# Minibinder variants against a bacterial DUF1653 domain-containing protein

The target was a DUF1653 domain-containing protein from bacteria.

Target sequence: MSDDNTASTADGESFGVEPGTYRHFKGARYEVIGVGRHSETEEPYVFYQTTTTPPTSWVRPLVMFVEPVSRDGYEGPRFARVEDAAD

Starting binder sequence: LKKELEEVKKAMKSGKLSAAAKLRLVERLYWKLAREGIVPKEEAEKLEQRAYSIFLKYARAKSKRKKARAERALDKALEKIIKKMEKALQ

Predicted starting complex, target first:
Amino acid sequence: MSDDNTASTADGESFGVEPGTYRHFKGARYEVIGVGRHSETEEPYVFYQTTTTPPTSWVRPLVMFVEPVSRDGYEGPRFARVEDAAD
Amino acid sequence: LKKELEEVKKAMKSGKLSAAAKLRLVERLYWKLAREGIVPKEEAEKLEQRAYSIFLKYARAKSKRKKARAERALDKALEKIIKKMEKALQ
Repeated sequence: MSDDNTASTADGESFGVEPGTYRHFKGARYEVIGVGRHSETEEPYVFYQTTTTPPTSWVRPLVMFVEPVSRDGYEGPRFARVEDAAD
Repeated sequence: LKKELEEVKKAMKSGKLSAAAKLRLVERLYWKLAREGIVPKEEAEKLEQRAYSIFLKYARAKSKRKKARAERALDKALEKIIKKMEKALQ
């Protein structure tokens, strides 16, 4: 079943960032728990955790979570969603 | 607020801000105006969704040409928001 659920627009409160496993461009893996708003500024933030036990929890402004990176020959997303073991 | 707006305008013209930094700076001030009741919250929500949608296209663009086009579109959207803030603060 092919699906076209790949959102390229900012819809609702998640702004195109869905929960799940992500890989940072330097290789570390994180679990995105969700998106929330800073209670004073309204800015969307991504809440994510390391995959360690116990996990370390982080927040980052959503735009800085999704921003592209261009460093040392790499050009692409700072965090990329990892859905399956396709490499 | 007028001083903050002039600081935002100056920063936008400096040429030193990334697309992410520009979006954060403009959106933060516009939401502040909305919280102060100077602009409608419904309008802030709509402008936010549009700006974030354009930013996502920028972030996901696979070529430098498409990325530059999306960044120019974002700059135009942010300039419109700045003009709305100027009008609201007159």

All structures and outcomes here were predicted by computer, and none has been tested experimentally.

## Binder helices facing target Val63 and Val66

The first variant carried K64Y, and its predicted binding was weaker than that of the starting design, the initial template. Binder Lys64, in helix 4, had no lasting contact with the target, and the tyrosine variant could not be placed reliably. The contacts did not explain the loss.

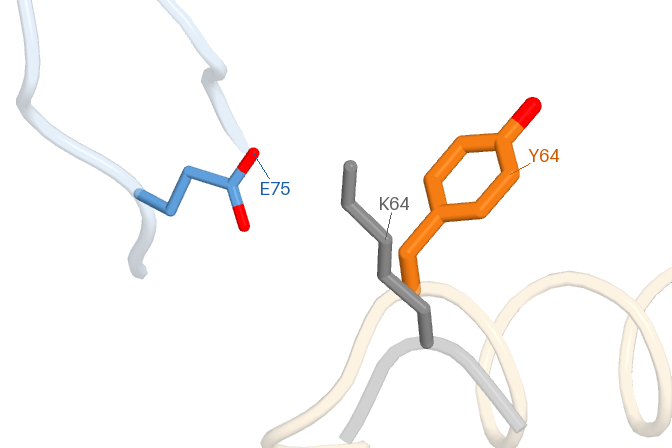
K64Y near target Glu75, overlaid on the template's pose, with the old side chain gray, the new one orange and target residues blue. The close-ups each come from a single predicted structure, whose polar contacts are dashed; the text follows the consensus of the predictions, so the two can differ.

A59S greatly reduced predicted binding. Binder Ala59, in helix 3, had rested against target Val66, and with serine the binding mode became uncertain. A hydroxyl beside a hydrophobic residue can be costly unless it finds a hydrogen-bond partner, which it may have lacked in this template.

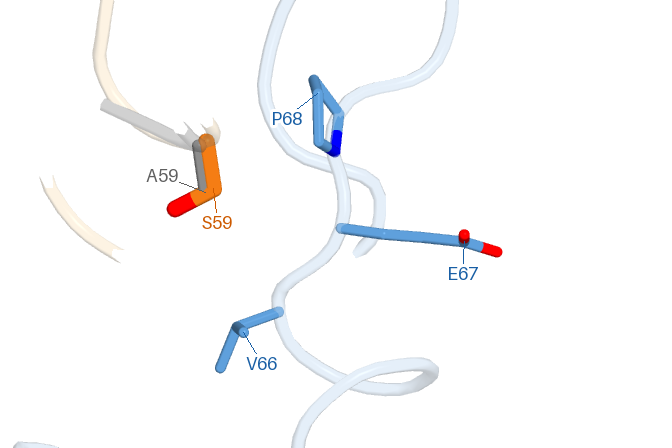
A59S overlaid on the template's pose, with target Val66, Glu67 and Pro68.

With R24H, predicted binding was much weaker. From binder helix 2, Arg24 had formed a salt bridge with target Glu43 while lying against Pro61, Val63 and Met64. The variant had no dependable docking position. Histidine is shorter and mostly uncharged, so it probably could not supply both the charge pair and the extended nonpolar contact.

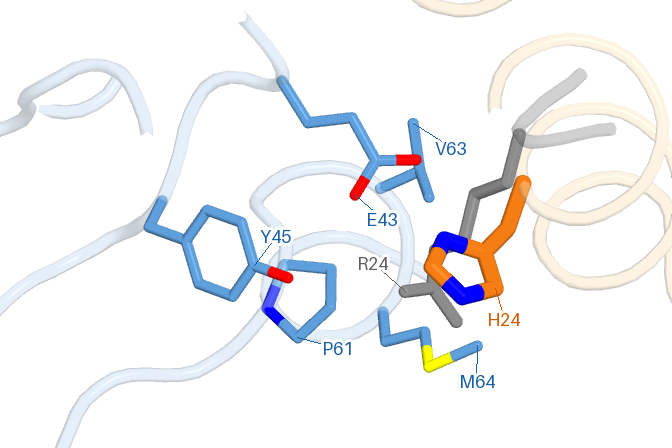
R24H among target Glu43, Tyr45, Pro61, Val63 and Met64.

R35K, E48L and F55E together brought a large drop in predicted binding. Binder Arg35 had hydrogen-bonded to the backbone of target Glu40 and Thr41. Binder Glu48 had paired with target Arg37 and touched Phe15, while binder Phe55 had covered target Val63, Val66 and Glu67. No reliable complex emerged. Removing a salt bridge and putting an acid against valines both looked unfavorable, but neither was tested alone.

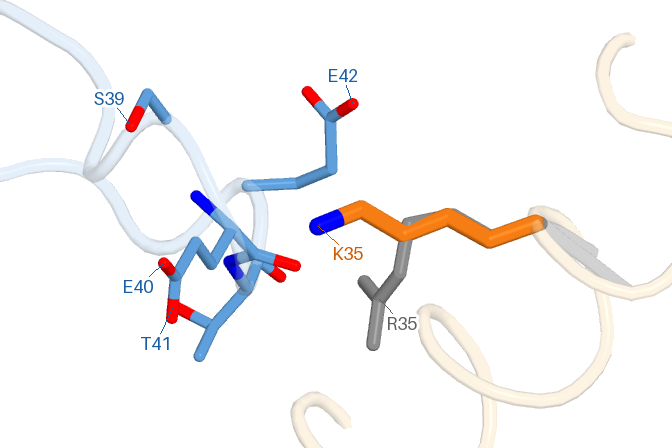
R35K overlaid on the template's pose, beside target Ser39, Glu40, Thr41 and Glu42.

The variant combining Y52D, K57Q and R60A was predicted to bind far more weakly. In helix 3, binder Tyr52 had sat among target Phe15, Pro44, Leu62 and Val63. Binder Arg60 had hydrogen-bonded to the target Gly16 backbone, and binder Lys57 had no stable partner. The variant's placement was unresolved. A small, charged aspartate in the hydrophobic site was the likeliest cause, though the other mutations could have contributed.

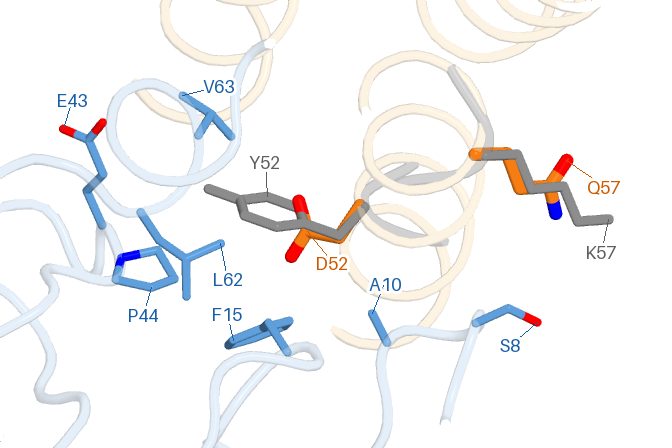
Y52D and K57Q overlaid on the template's pose, with target residues including Phe15, Pro44, Leu62 and Val63.

Predicted binding also fell steeply with A20K, F55Y and A59Y. Binder Ala20 had touched target Val63, and binder Phe55 and Ala59 had shared target Val66. Every replacement added bulk and polarity, and the model found no convincing arrangement. Crowding over the valines was plausible but could not be traced to one mutation.

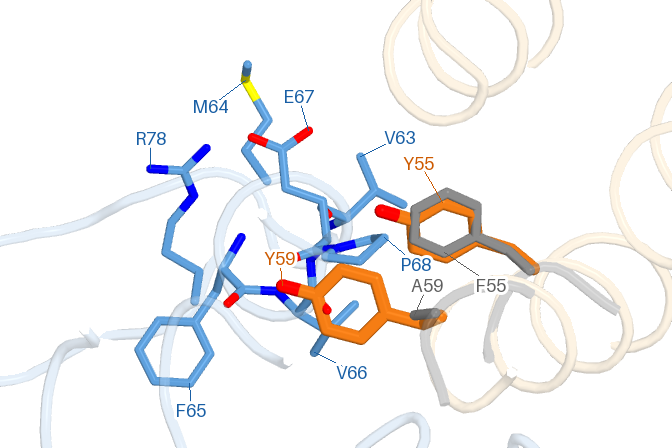
A59Y and F55Y overlaid on the template's pose, with target Val63 through Pro68 and Arg78.

For L23A, R35Y and L56A, predicted binding was sharply reduced. Binder Leu23 and Leu56 had met target Val63 and Val66, respectively, and alanine would leave both less covered. Tyrosine also replaced the arginine that had bonded to the target backbone at Glu40 and Thr41. With the complex poorly defined, these effects could not be separated. The starting design remained the template.

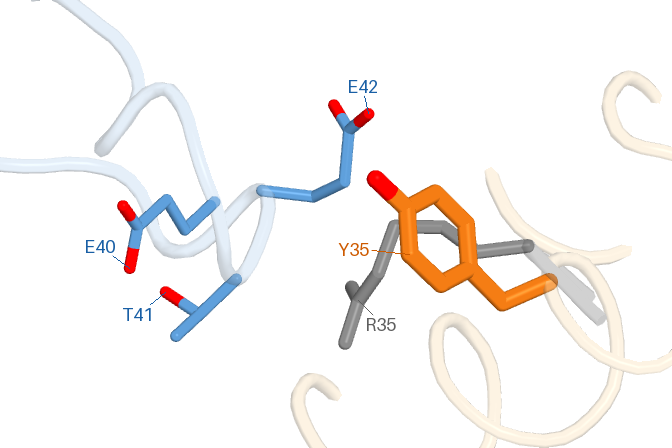
R35Y overlaid on the template's pose, next to target Glu40, Thr41 and Glu42.

## Around target Arg37 and Glu42

W31R greatly improved predicted binding. Binder Trp31, in helix 2, had leaned on target Glu42. The arginine touched both Glu42 and Glu43 and hydrogen-bonded to the target Thr41 backbone. Elsewhere, binder Arg35 gained a salt bridge with target Glu42 and binder Leu56 reached target Gly16, while binder Ala20 lost its hold on target Val63. A long, positive side chain apparently suited this acidic stretch better than an aromatic ring, despite lying close to the positive target Arg37. This variant became the template.

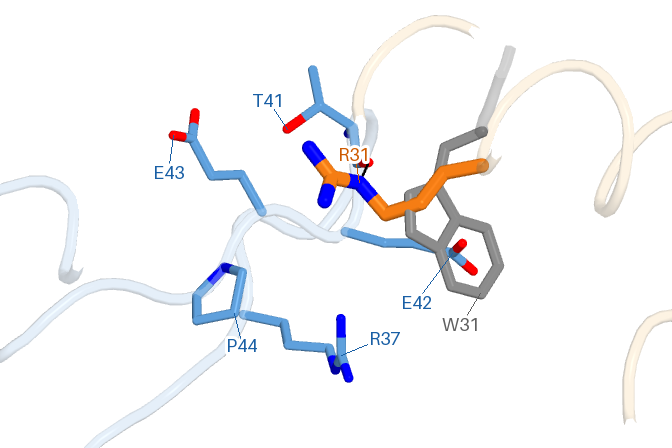
W31R with target Arg37, Thr41, Glu42, Glu43 and Pro44.

E45R on its own made predicted binding much weaker. Binder Glu45, in helix 3, had no persistent target partner, and the variant could not be docked with confidence. The mutation reversed a charge near both target Arg37 and Glu42, but no contacts were available to explain the result.

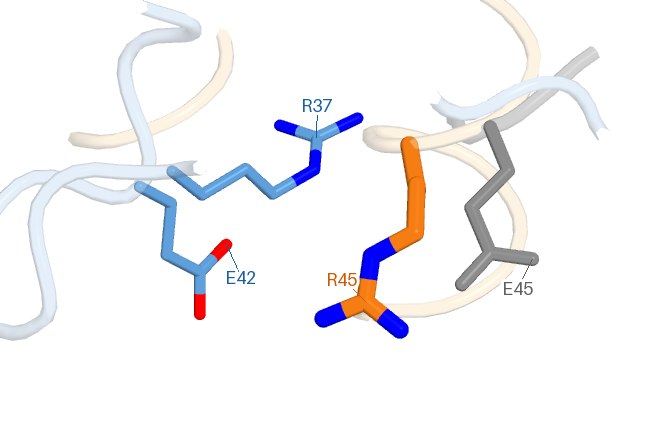
E45R near target Arg37 and Glu42.

When E45R was combined with A59S and R72K, predicted binding was improved. Binder Arg45 formed a salt bridge with target Glu42 and lay against target Arg37 despite their like charges. Binder Ala59 had touched target Glu67 in this template, whereas Ser59 hydrogen-bonded to the target Val66 backbone and touched Pro68. Binder position 72, in helix 4, had no regular target contact with either side chain.

The new polar partners might have accounted for the gain, but no single mutation could be credited. E45R had been harmful alone, as had A59S in the starting design, so their effects seemed to depend on context. All three mutations entered the template.

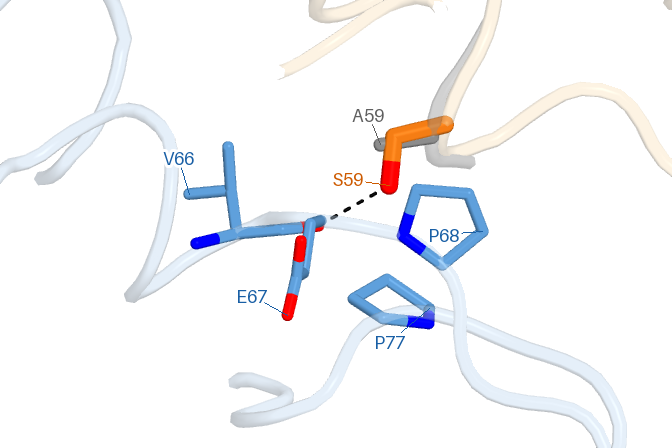
A59S with target Val66, Glu67, Pro68 and Pro77.

The next variant, with R31K, R45E and F55A, was predicted to bind much more weakly. It replaced both binder arginines that lay beside target Arg37 and Glu42. It also removed the binder Phe55 ring, which by then spanned target Val63, Val66, Glu67 and Pro68. No trustworthy pose remained, and with both areas disturbed, the variant did not show whether lysine alone could stand in for Arg31.

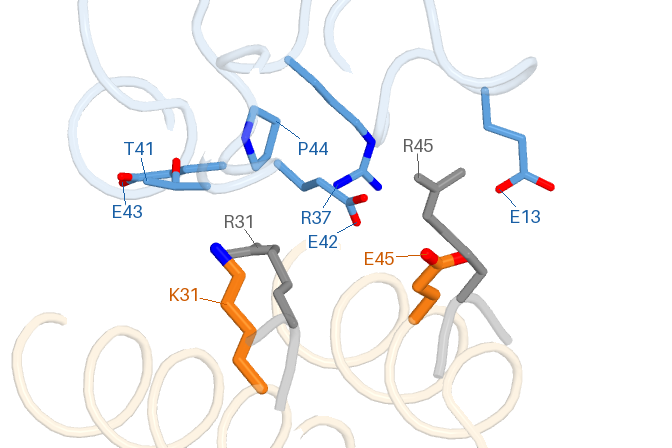
R31K and R45E with target Glu13, Arg37 and Thr41 through Pro44.

## Helix 3 and its neighbors along the target's Phe15–Gly16 loop

L56Y left predicted binding essentially unchanged. Like the leucine, binder Tyr56 touched target Gly16 and Val66, although binder Arg60 lost its hydrogen bond to the Gly16 backbone. The site seemed to have room for a ring without rewarding it. The template kept Leu56.

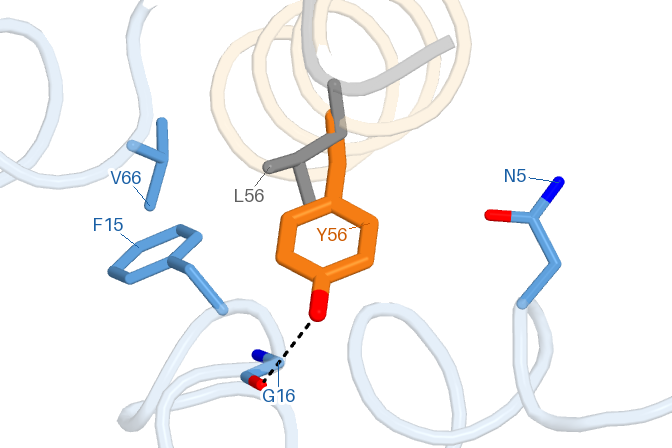
L56Y with target Asn5, Phe15, Gly16 and Val66.

A20L, R35S and L56F together reduced predicted binding substantially. Binder Ala20 had only grazed target Val63, Met64 and Glu67, and binder Leu56 had met target Gly16 and Val66. Binder Arg35 had touched target Thr41 and Glu42 and bonded to the Thr41 backbone. The variant's position on the target was uncertain. Since tyrosine had been tolerated at 56, suspicion fell more on the short serine or the bulkier leucine at 20.

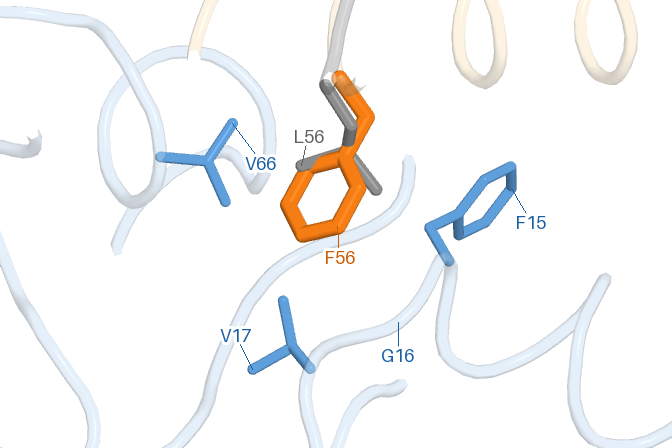
L56F with target Phe15, Gly16, Val17 and Val66.

Predicted binding was weaker with A44L and Q49R, both in helix 3. Binder position 44 made no consistent target contact before or after. Binder Gln49 had hydrogen-bonded to the target Gly12 backbone and touched Gly12 and Phe15, whereas Arg49 only brushed Phe15. Binder Lys41 gained a salt bridge with target Glu42, but binder Arg35 no longer lay against Thr41 and Glu42. These losses may have outweighed the new charge pair, though neither mutation was isolated.

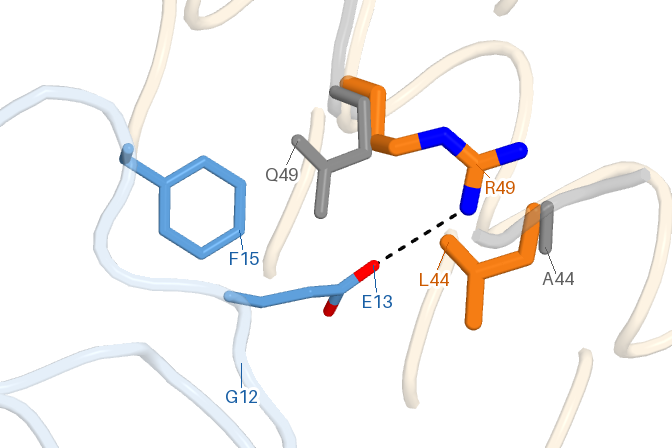
Q49R and A44L with target Gly12, Glu13 and Phe15.

The combination of L23F, R45K and F55M gave far weaker predicted binding. Binder Phe23 kept the leucine's contact with target Val63, but Lys45 lost the arginine's contacts with target Arg37 and Glu42. Binder Met55 held target Val63 and Glu67 without reaching Val66 or Pro68.

Elsewhere, binder Tyr52 slipped from target Val63, binder Glu48 from target Phe15, and binder Arg35 eased away from target Thr41. Binder Ala20 gained contact with target Val63 and Glu67, and binder Ser59 with target Val66. Seemingly conservative swaps had together rearranged the interface, probably at the expense of its hydrophobic center.

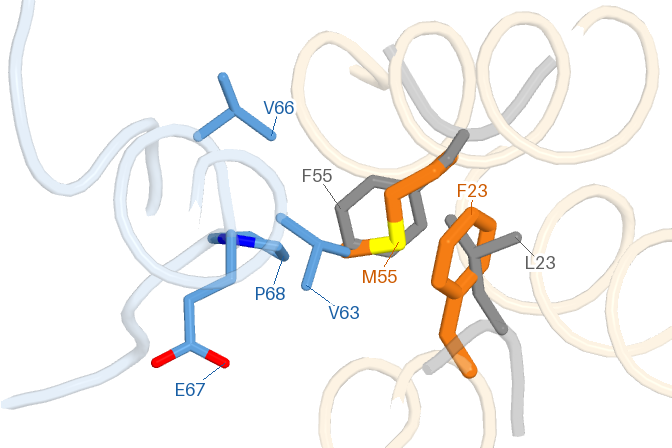
F55M and L23F with target Val63, Val66, Glu67 and Pro68.

With Q49E and R60Y, the binder was predicted to bind more tightly. Binder Glu49 gave up the glutamine's contacts with target Gly12 and only skimmed Phe15. Binder Arg60 had bonded to the target Gly16 backbone, whereas Tyr60 lay against target Val66, Pro77 and Ala80 and hydrogen-bonded to the Phe79 backbone. Binder Arg45 gained a salt bridge with target Glu13 and binder Ser59 settled against target Val66, while binder Arg35 lost some contact with target Thr41.

Tyrosine's ring and hydroxyl suited a nonpolar patch edged by backbone, making it the more plausible source of the gain, although it was not tested alone. Both mutations were carried into the template.

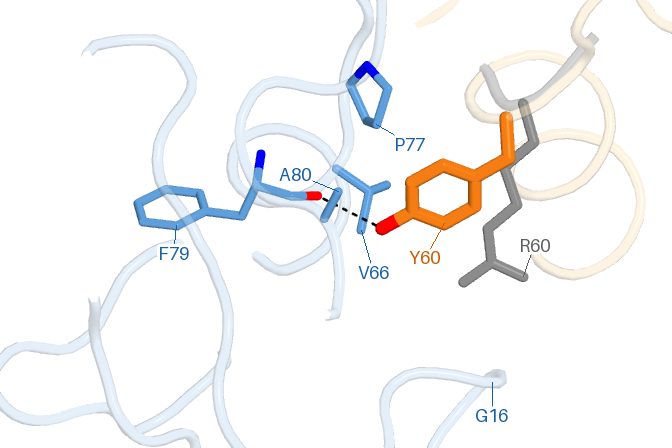
R60Y with target Gly16, Val66, Pro77, Phe79 and Ala80.

R31H caused a large reduction in predicted binding. Binder Arg31 had touched target Glu42 and Glu43, while histidine reached only Glu42. Binder Arg35 also lost contact with target Glu42, and binder Arg45 lost its salt bridge to target Glu13. Like the original tryptophan, histidine probably lacked the reach and steady positive charge that suited these acids. The template kept Arg31.

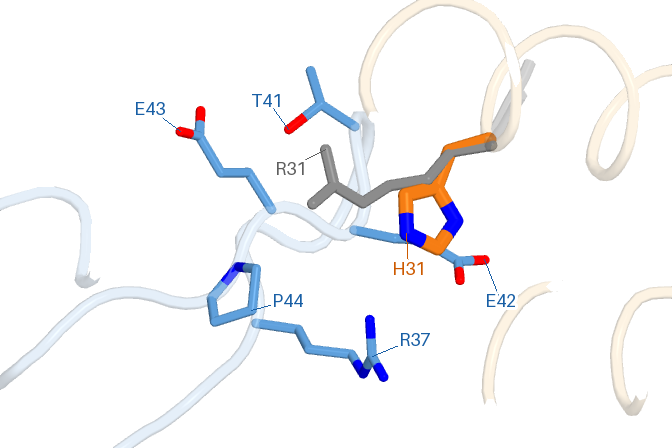
R31H with target Arg37, Thr41, Glu42, Glu43 and Pro44.

## The whole complex

The best design carried W31R, E45R, Q49E, A59S, R60Y and R72K. Its interface was modelled with confidence, and its predicted binding was much stronger than that of the starting design.

Final binder sequence: LKKELEEVKKAMKSGKLSAAAKLRLVERLYRKLAREGIVPKEEARKLEERAYSIFLKYSYAKSKRKKARAEKALDKALEKIIKKMEKALQ

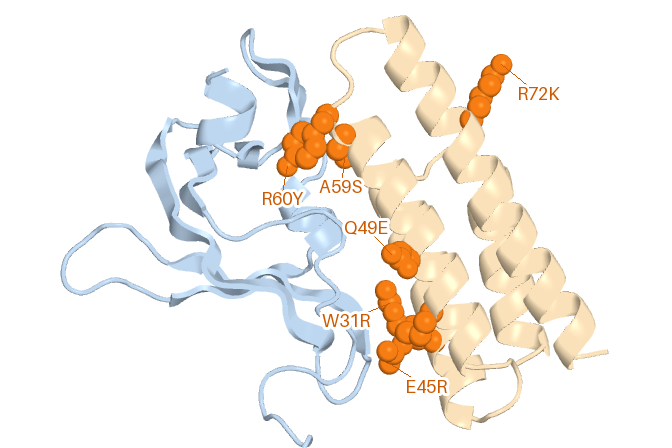
The final complex, with the target pale blue, the binder pale orange and side chains that differ from the start as orange spheres.

## What this target wants from a binder

The predictions favored large hydrophobic side chains at the center: binder Tyr52 among target Phe15, Pro44, Leu62 and Val63, with binder Leu23 and Phe55 covering the Val63–Val66 surface. Binder position 56 accepted leucine or tyrosine. At the edge, the favored design used a small serine at 59 and a tyrosine at 60 to combine close contact with hydrogen bonds to the backbone of target Val66 and Phe79. Both arrived alongside other mutations.

Along the target's acidic Glu40–Glu43 stretch, the predictions favored long, positive side chains. The evidence was clearest for binder Arg24 and Arg31, supported in the final model by Arg35 and Lys41. Binder Glu48 paired with target Arg37, and binder Arg45 with target Glu13, although arginine at 45 was favorable only in combination.

The predictions argued against histidine at binder positions 24 and 31, and against tyrosine at 64. Less directly, because the mutations came in groups, they disfavored acids or smaller side chains at 52 and 55, added bulk at 20 and 59, and replacing Arg35.